# An antibody Fv against a Marinobacter antitoxin domain

A tryptophan, the only one in the target sequence, sat on a helix at the binding site, between a hydrophobic patch and an arginine-bearing loop. The target was the antitoxin Xre/MbcA/ParS-like toxin-binding domain-containing protein of Marinobacter psychrophilus, possibly just one domain of it.

Target sequence: MKQPDKTLGELQADLVAASQQLFEGDLGAADAWLNRPLRAIGYERPVDCMESAESVRKMLDVIGRLEHGVFN

Starting Fv: VH: QVQLQQSGAELARPGASVKLSCKASGYTFTDYDLSWVKQRTGQGLEWIGENDILAGLTYHNEKFRGKATLTADKSSSTAYVQLSSLTSEDSAVYFCARSGPEIALAYWGQGTLVTVSA VL: DVLMTQTPLSLPVSLGDQASISCRSSQSLLDSKGNNYLEWYLQKPGQSPKLLIYKASNRASGVPDRFSGSGSGTDFTLKISRVEAEDLGVYYCFQGPAMPATFGGGTKLEIK

Predicted structure:
């Protein structure tokens, strides 16, 4: 028997936590990223991916592949 | 009028590092993502990764994690790839390419040749 | 990783011929909105690659209408209705949304 699947609410909470960690509290950068179409998710906006477990899992996978690389 | 001007050819020894640059002009630097692409002589194209400039993030091909480090400087409108621990396998032309609307690699720089030899 | 397989590897033609290049992906590139995020690039000798086709069938700005892209899911085709000398080079298909982004191995269009 597979491990119990997380609920959509649990996945959404995971995504929020991962996003906050990714941007280290920079709300402007987080907002910009959440509202732009991303190639890595088929040109969907991250904010629009919160409505299904499948799309939230895809977003969590994308975040797991990211790192900081842009300096001012 | 979009231009991606890449830095000049590099000749390096095994074990060294090089940092290649891609200076963007003709558009607002933070509006589009920049990818890096590798091409060994007489061979095909490999996607190295992509900078999401506005968000300050990098998407990596795991094959190049640890080999290629992608950065960008918003103030100079310049993206960089640093290649570390060079071997002959790293000898290639390296391109930068800018995204477009629903297009991954809409505009390309001229390429930078890296030659690694003893 | 999504494997992009192009055939043929080399395509010798006479000028004026029709050319057809195949790209097959190991996963469907069709999303839930009906978009196929498949791109075609041409690299002429000594030059950077240039975009020809995006979203499987849309010609990029300035690309002649003798180029057409078609296909869906896992099977895609680039056709050139009458090959001209400026069309010679290596053609690559590409997918971006399935990380990592990947290119096909290339198809060299060359004169017989």
């Amino acid at each position: 028997m597979k491990q119990p699947d997380k609920t959509l609410g649990e996945l959404q909470a995971d995504l929020v936590a991962a996003s906050q960690q990714l941007f280290e509290g920079d709300l402007g950068a987080a907002d910009a990223w959440l509202n732009r179409p991303l190639r890595a998710i088929g040109y969907e906006r991250p904010v629009d991916c919160m409505e299904s477990a499948e799309s939230v899992r895809k977003m969590l996978d994308v975040i797991g592949r990211l790192e900081h690389g842009v300096f001012n | 009028q979009v231009q991606l001007q890449q830095s000049g050819a590099e000749l390096a020894r095994p074990g060294a590092s090089v940092k290649l640059s891609c200076k963007a002009s003709g558009y607002t630097f933070t509006d589009y993502d920049l990818s890096w692409v590798k091409q060994r002589t007489g061979q095909g194209l490999e996607w190295i990764g992509e900078n999401d400039i506005l968000a300050g993030l990098t998407y990596h091909n795991e094959k190049f994690r640890g080999k290629a480090t992608l950065t960008a400087d918003k103030s100079s409108s310049t993206a960089y790839v640093q290649l570390s621990s060079l071997t002959s396998e790293d000898s290639a032309v390296y391109f930068c390419a800018r995204s477009g609307p629903e297009i991954a690699l809409a505009y390309w720089g001229q390429g930078t040749l890296v030659t690694v030899s003893a | 990783d999504v494997l992009m397989t192009q055939t043929p590897l080399s395509l010798p033609v006479s000028l004026g011929d029709q050319a057809s290049i195949s790209c097959r992906s190991s996963q469907s590139l069709l999303d839930s909105k009906g978009n196929n995020y498949l791109e075609w690039y041409l690299q002429k000798p000594g030059q950077s690659p240039k975009l020809l086709i995006y979203k499987a069938s849309n010609r990029a700005s300035g690309v002649p209408d003798r180029f057409s892209g078609s296909g869906s899911g896992t099977d895609f085709t680039l056709k050139i209705s009458r090959v001209e000398a400026e069309d010679l080079g290596v053609y690559y298909c590409f997918q971006g949304p399935a990380m990592p982004a990947t290119f096909g191995g290339g198809t060299k269009l060359e004169i017989k």

All structures and binding effects here were computed, and experiments would be needed to confirm them. Each design was compared with the parent sequence, the best found up to that point. Antibody residues are marked HC (heavy chain) or LC (light chain), and unmarked residues belong to the target. Numbering is sequential along each chain.

## HC L57I and HC Y59F

In CDR-H2, HC Leu57 lay against Leu22, Phe23, Trp33, Leu66 and His68, while HC Tyr59 hydrogen-bonded to Trp33 and touched Ala40, Val62 and Leu66. In the calculations, the mutations appeared to compromise binding. HC Ile57 kept only Leu66, HC Phe59 met Leu38 and Ala40, and the Fv shifted, losing contacts with Glu67. Altered branching or the missing hydroxyl could have been responsible.

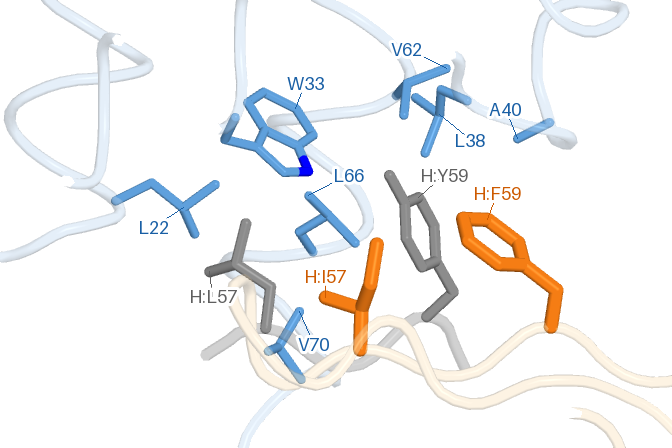
HC L57I and HC Y59F near Leu22, Trp33, Leu38 and Leu66, with old side chains gray, new ones orange and target residues blue. Here and below, any dashes link polar atoms that lie close in one sampled model; the discussion ignores those that don't recur across predictions.

## HC L57V and HC T58I

This design shortened HC Leu57 and replaced HC Thr58, whose backbone bonded to that of Glu67. The predicted outcome was a loss of affinity. HC Val57 reached Leu66 and Phe71, HC Ile58 only grazed Phe71, and the backbone bond disappeared as the Fv moved. Valine was probably too short to span the patch.

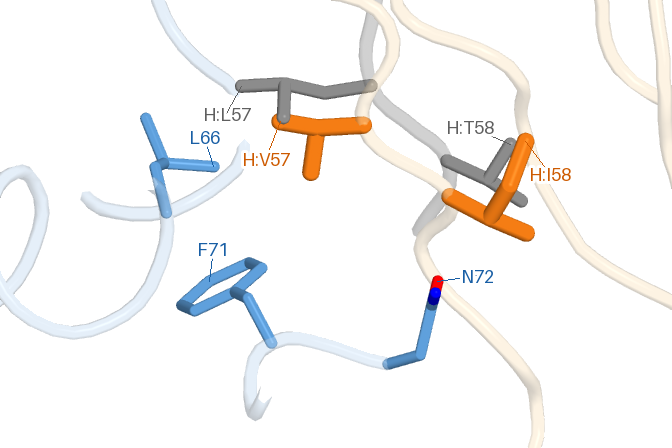
HC L57V and HC T58I near Leu66 and Phe71, with the old binder overlaid on the new pose.

## HC L57F and LC P97K

HC Leu57 became aromatic, and lysine replaced LC Pro97, which rested on Gly42 from CDR-L3. The modelled hold on the target loosened. In a shifted pose, HC Phe57 retained only Leu66, and LC Lys97 brushed Arg39, Gly42 and Tyr43. The ring may have fitted poorly, or the positive charge may have been unwelcome near Arg39.

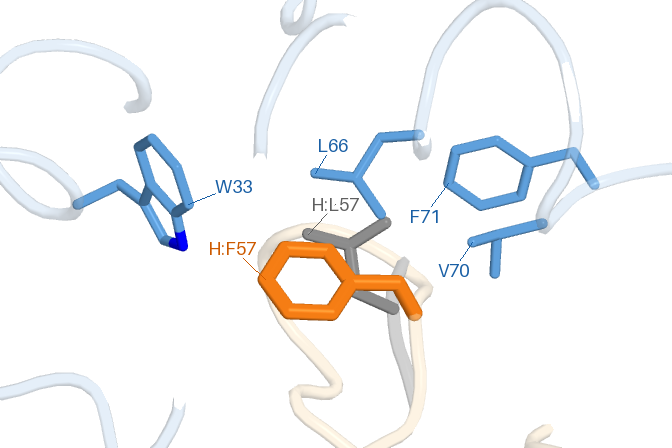
HC L57F near Trp33, Leu66 and Phe71, with the old binder overlaid on the new pose.

## HC L54F and LC D31N

HC Leu54 lay on Ala32 and Arg36, and LC Asp31, in CDR-L1, scarcely reached Gly42. Against the parent sequence, this variant won on predicted affinity. HC Phe54 rested on Arg36, LC Asn31 bonded to the Gly42 backbone, and neighboring LC Ser32 gained hydrogen bonds to Glu44. Removing a negative charge plausibly let the loop settle beside that glutamate. Both mutations were carried forward.

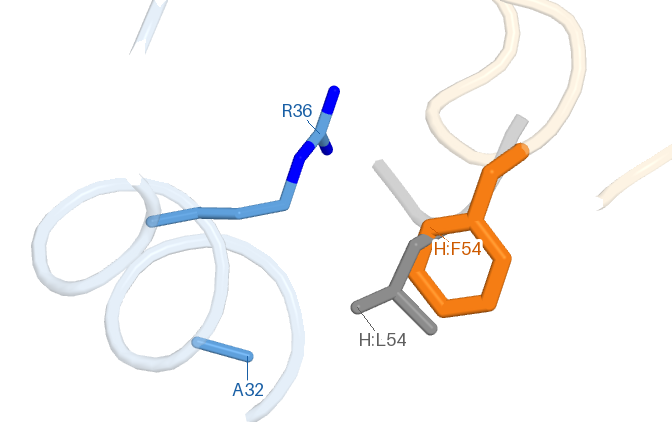
HC L54F beside Ala32 and Arg36.

## HC G56I and HC I103Y

HC Gly56 had only a faint contact with Phe71, as did HC Ile103, in CDR-H3, with Tyr43. Computationally, enlarging both appeared to compromise binding severely. HC Ile56 met Phe71 and HC Tyr103 covered Pro37 and Tyr43, but HC Glu102 lost Tyr43. The added bulk may have strained loops that already fitted.

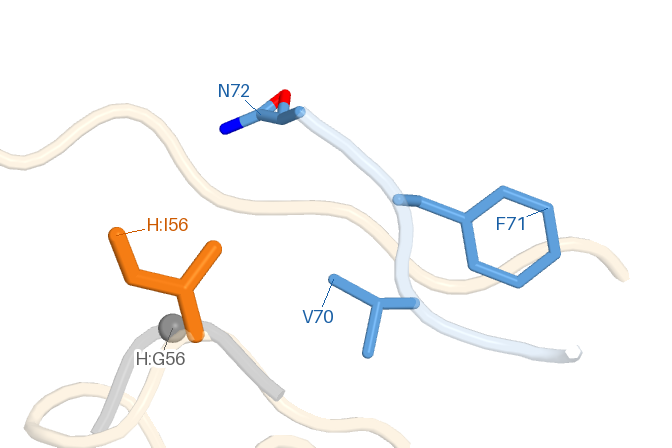
HC G56I near Val70, Phe71 and Asn72.

## HC N51D and HC E102Y

HC Asn51 lay against Phe71, and HC Glu102 against Tyr43. The prediction for this pair was a large loss of affinity. No reliable binding arrangement emerged, so contacts could not explain the result.

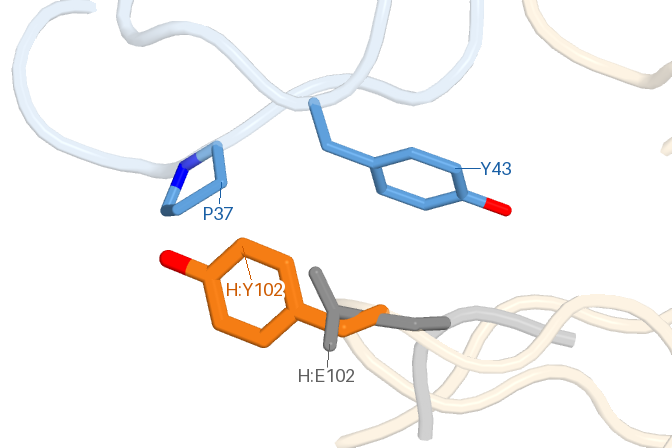
HC E102Y with Pro37 and Tyr43.

## HC P101D and LC N31D

HC Pro101 had no consistent target contact, whereas LC Asn31 bonded to Gly42. With aspartate at both positions, the predicted hold weakened. HC Asp101 found no steady partner, LC Asp31 sat close to Glu44, and LC Ser32 lost its bonds there. This reversal supported the idea of repulsion by Glu44, although losing the proline may also have mattered.

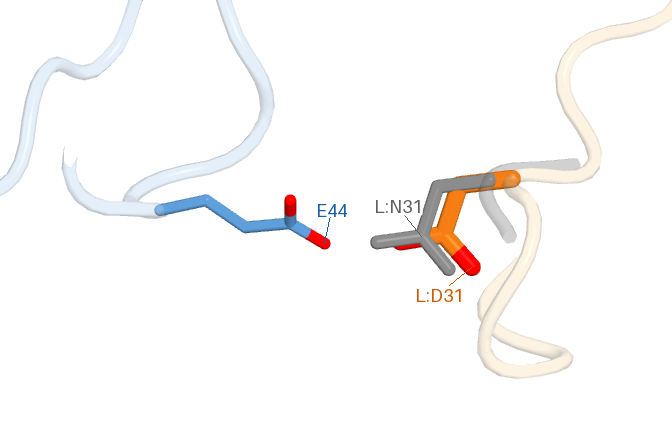
LC N31D beside Glu44, with the old binder overlaid on the new pose.

## HC A104F and LC Y37I

HC Ala104 skimmed Arg39 and Tyr43, and LC Tyr37 leaned on Tyr43. The variant lost to the parent sequence on computed affinity. The Fv adopted a different pose, with HC Phe104 against Arg39, Gly42 and Tyr43 and LC Ile37 on Gly42. The original arrangement perhaps had no room for the new ring.

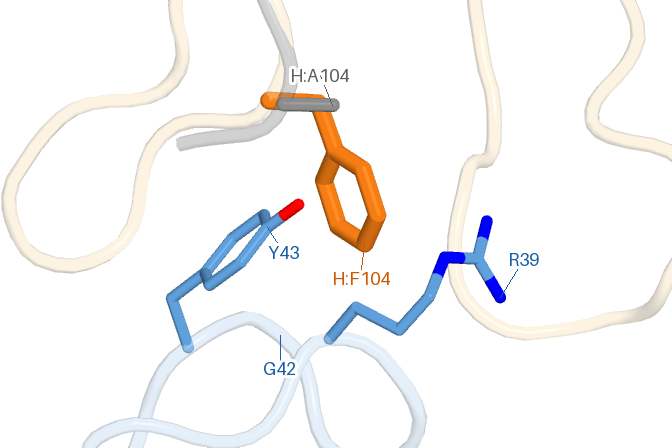
HC A104F near Arg39, Gly42 and Tyr43, with the old binder overlaid on the new pose.

## HC D52T and LC Y37D

HC Asp52 formed a salt bridge with Arg36, and LC Tyr37 contacted Tyr43. In the models, these mutations appeared to impair binding. HC Thr52 had no lasting contact, LC Asp37 hardly reached Gly42 or Tyr43, and LC Ser32 lost its backbone bond to Glu44. The likely problem was that neither replacement made up for the interaction it removed.

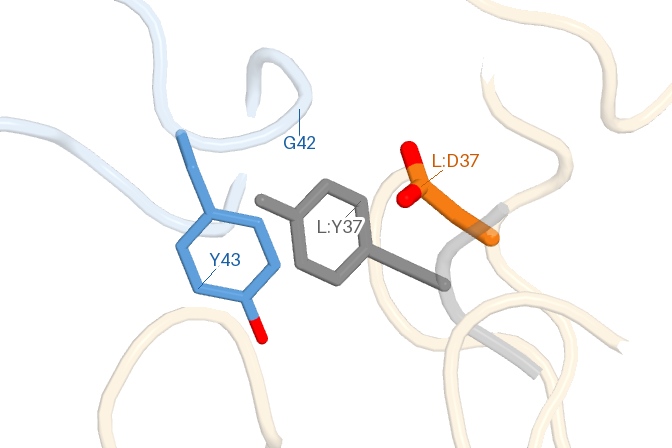
LC Y37D near Gly42 and Tyr43.

## HC L57I and LC S32E

In the parent sequence, HC Leu57 touched Leu22 and Trp33, and LC Ser32 hydrogen-bonded to Glu44. The computed outcome was a steep drop in affinity. HC Ile57 still found hydrophobic partners in Phe23 and Trp33, but LC Glu32 replaced the hydrogen bonds with a like charge beside Glu44, probably adding repulsion.

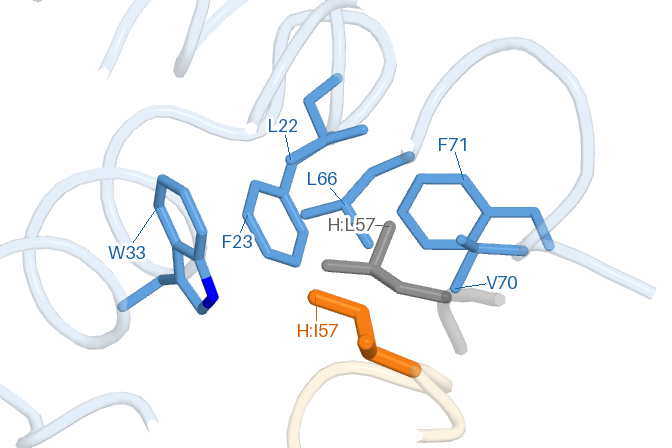
HC L57I among Leu22, Phe23, Trp33 and Leu66.

## HC T58S and HC E102W

HC Thr58 lightly touched Arg65, Leu66, Gly69 and Phe71, while HC Glu102 lay on Tyr43. With these mutations, the Fv's hold was predicted to slacken. HC Ser58 made a backbone bond with Glu67 and HC Trp102 stayed on Tyr43, so the contacts offered no clear explanation.

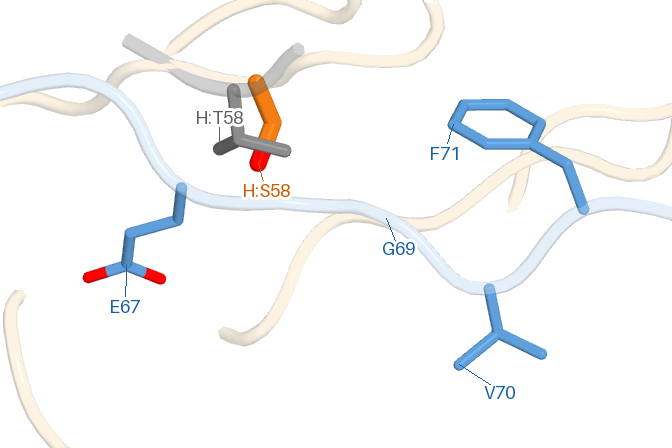
HC T58S near Glu67, Gly69 and Phe71.

## HC D52L and LC Y37H

Leucine replaced HC Asp52, the salt-bridge partner of Arg36, and histidine replaced LC Tyr37 beside Tyr43. This variant beat the parent sequence on predicted affinity. HC Leu52 reached Leu66. LC His37 kept Tyr43 and bonded to the Gly42 backbone, while the HC Ala104 backbone gained a bond to Tyr43. Hydrophobic contact and a compact, hydrogen-bonding ring apparently outweighed the lost salt bridge. Both mutations were retained.

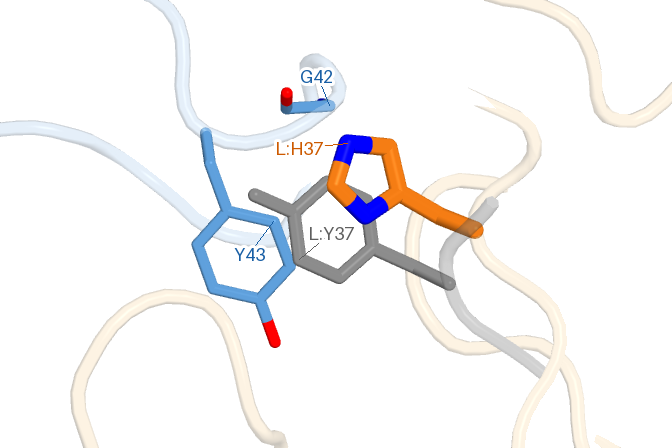
LC Y37H beside Gly42 and Tyr43.

## HC A55F and HC E102F

HC Ala55 nestled against Phe23 and Trp33, and HC Glu102 against Tyr43. By calculation, the two phenylalanines appeared to compromise binding greatly. HC Phe55 extended its contacts to Ala32 and Arg36, and HC Phe102 kept Tyr43. The contacts left the loss unexplained, though earlier designs with rings at HC position 102 had also fared poorly.

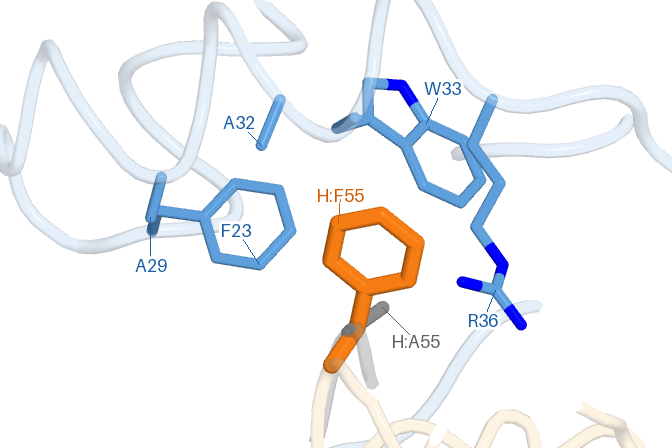
HC A55F among Phe23, Ala32, Trp33 and Arg36.

## HC N51L and LC P97A

HC Asn51 now only brushed Val70, and LC Pro97 rested on Gly42. The predicted outcome was a gain of affinity. HC Leu51 settled on Phe71, joined by HC Ile53 and HC Thr58, while LC Ala97 just grazed Arg39 and Ala40. A fuller hydrophobic cover for Phe71 was a plausible cause, though the mutations were not tested separately. Both entered the parent sequence.

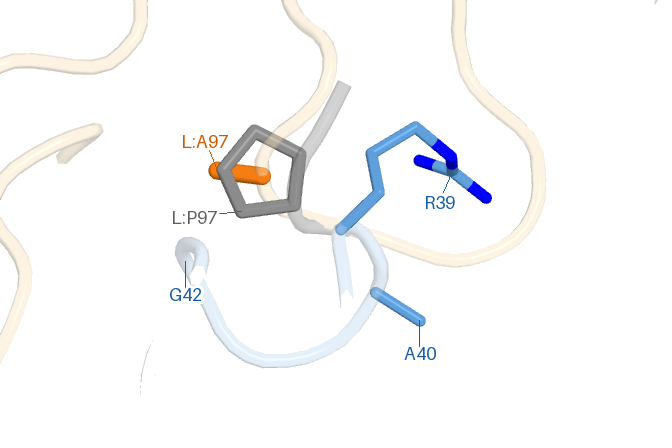
LC P97A near Arg39, Ala40 and Gly42.

## HC E50D and HC A55Y

HC Glu50 paired with Arg39, and HC Ala55 lay against Phe23 and Trp33. The modelled hold was essentially unchanged, and the parent sequence was kept. HC Asp50 preserved the salt bridge, and HC Tyr55 added a hydrogen bond to Arg36. Losses nearby, including HC Asp31's backbone bond to Arg36, may have offset the gain.

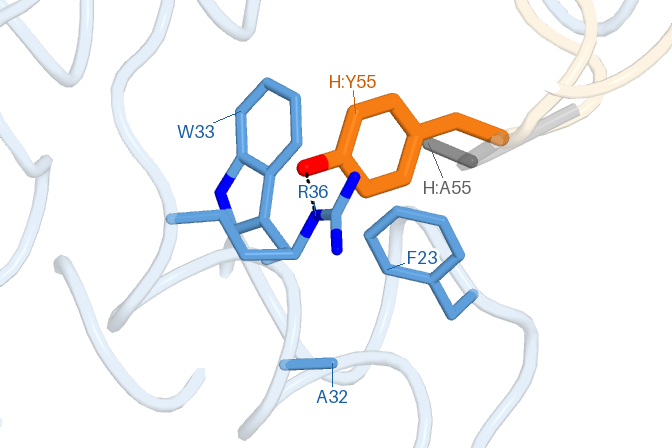
HC A55Y among Phe23, Ala32, Trp33 and Arg36.

## HC G56A and HC L57I

HC Gly56 made a backbone bond with Gly69, and HC Leu57 covered Leu22, Phe23 and Trp33. Against the parent sequence, the variant lost heavily on predicted affinity. HC Ala56 lost that bond, HC Ile57 traded Trp33 for Leu66, and HC His60 no longer bonded to Glu67. As with isoleucine earlier, a side chain at HC position 56 may have hindered a backbone conformation suited to glycine.

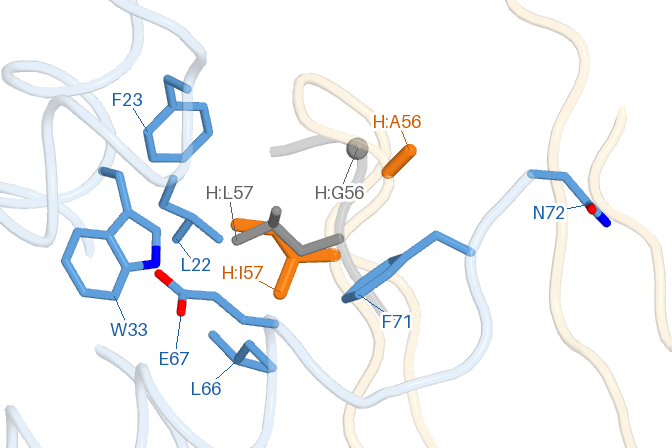
HC L57I and HC G56A near Leu22, Phe23, Trp33 and Phe71.

## HC E50D and HC E102H

Both mutations replaced glutamates: HC Glu50 at Arg39 and HC Glu102 at Tyr43. In the calculations, they appeared to weaken binding sharply. HC Asp50 kept the salt bridge, but HC His102 scarcely met Tyr43, and HC Leu57 lost Phe23 and Trp33. Since HC E50D had appeared in a neutral design, HC E102H was the likelier cause.

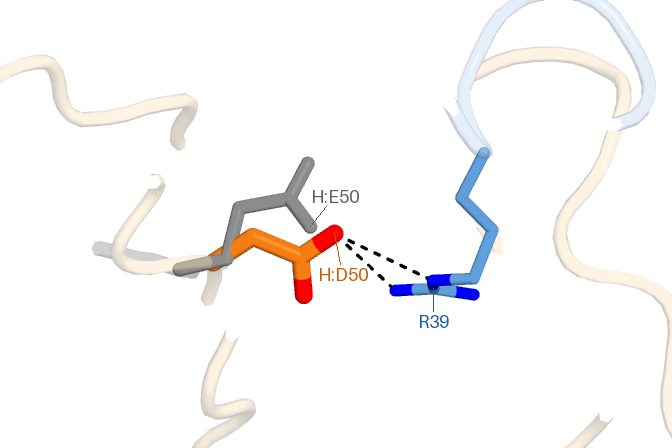
HC E50D beside Arg39.

## HC L52A and LC N31L

HC Leu52 lightly touched Trp33, Leu38, Leu66 and Phe71, and LC Asn31 bonded to the Gly42 backbone. The prediction was a large loss of affinity. HC Ala52 merely grazed Phe71, and LC Leu31 lay on Gly42 and Glu44 with no hydrogen bond. An unfilled space and a lost polar anchor may both have contributed.

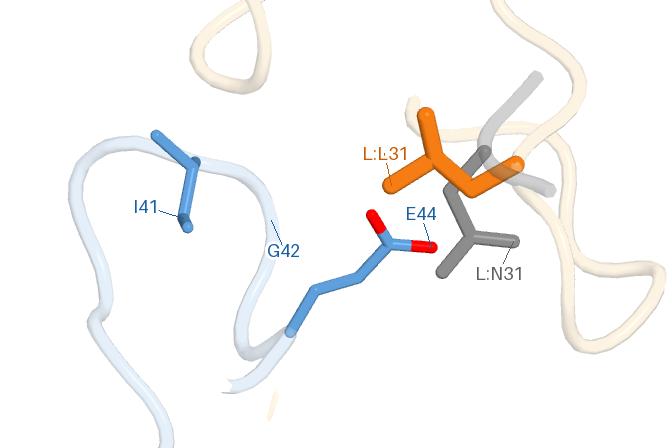
LC N31L near Ile41, Gly42 and Glu44.

## What the target wanted from a binder

The best design carried HC N51L, D52L and L54F with LC D31N, Y37H and P97A. It had a confidently modelled interface and was predicted to bind far better than the starting Fv.

Final Fv: VH: QVQLQQSGAELARPGASVKLSCKASGYTFTDYDLSWVKQRTGQGLEWIGELLIFAGLTYHNEKFRGKATLTADKSSSTAYVQLSSLTSEDSAVYFCARSGPEIALAYWGQGTLVTVSA VL: DVLMTQTPLSLPVSLGDQASISCRSSQSLLNSKGNNHLEWYLQKPGQSPKLLIYKASNRASGVPDRFSGSGSGTDFTLKISRVEAEDLGVYYCFQGAAMPATFGGGTKLEIK

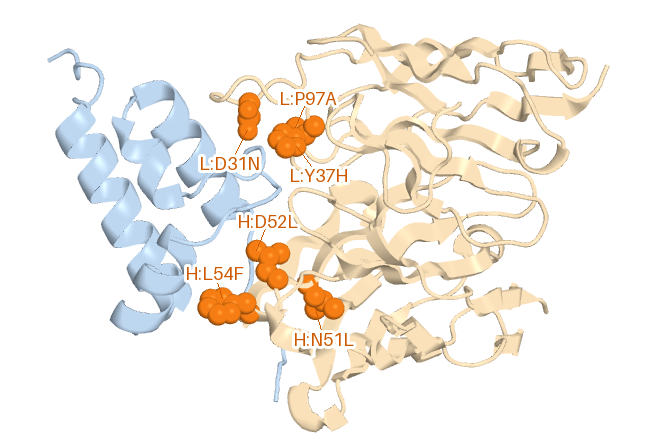
The final complex, with the target pale blue, the binder pale orange and side chains that differ from the start as orange spheres.

Because mutations came in pairs, preferences at single positions remained inferences. The predictions favored a hydrophobic CDR-H2: leucines at HC 51 and 52 toward Phe71 and Leu66, phenylalanine at HC 54 on Arg36, and HC Leu57 against Leu22, Phe23 and Trp33. HC Gly56 and HC Thr58 supplied backbone bonds to Gly69 and Glu67. An acid at HC 50 paired with Arg39, framework residues HC His60 and HC Arg65 held Glu67, and LC Met99 lay against Val62 and Leu66.

Along Gly42, Tyr43 and Glu44, the predictions favored compact hydrogen-bonding residues, namely LC Asn31, LC Ser32 and LC His37. They disfavored acids at those positions, any tested replacement of HC Gly56 or HC Leu57, and rings in place of HC Glu102, Ile103 or Ala104, even where the extra bulk added contacts.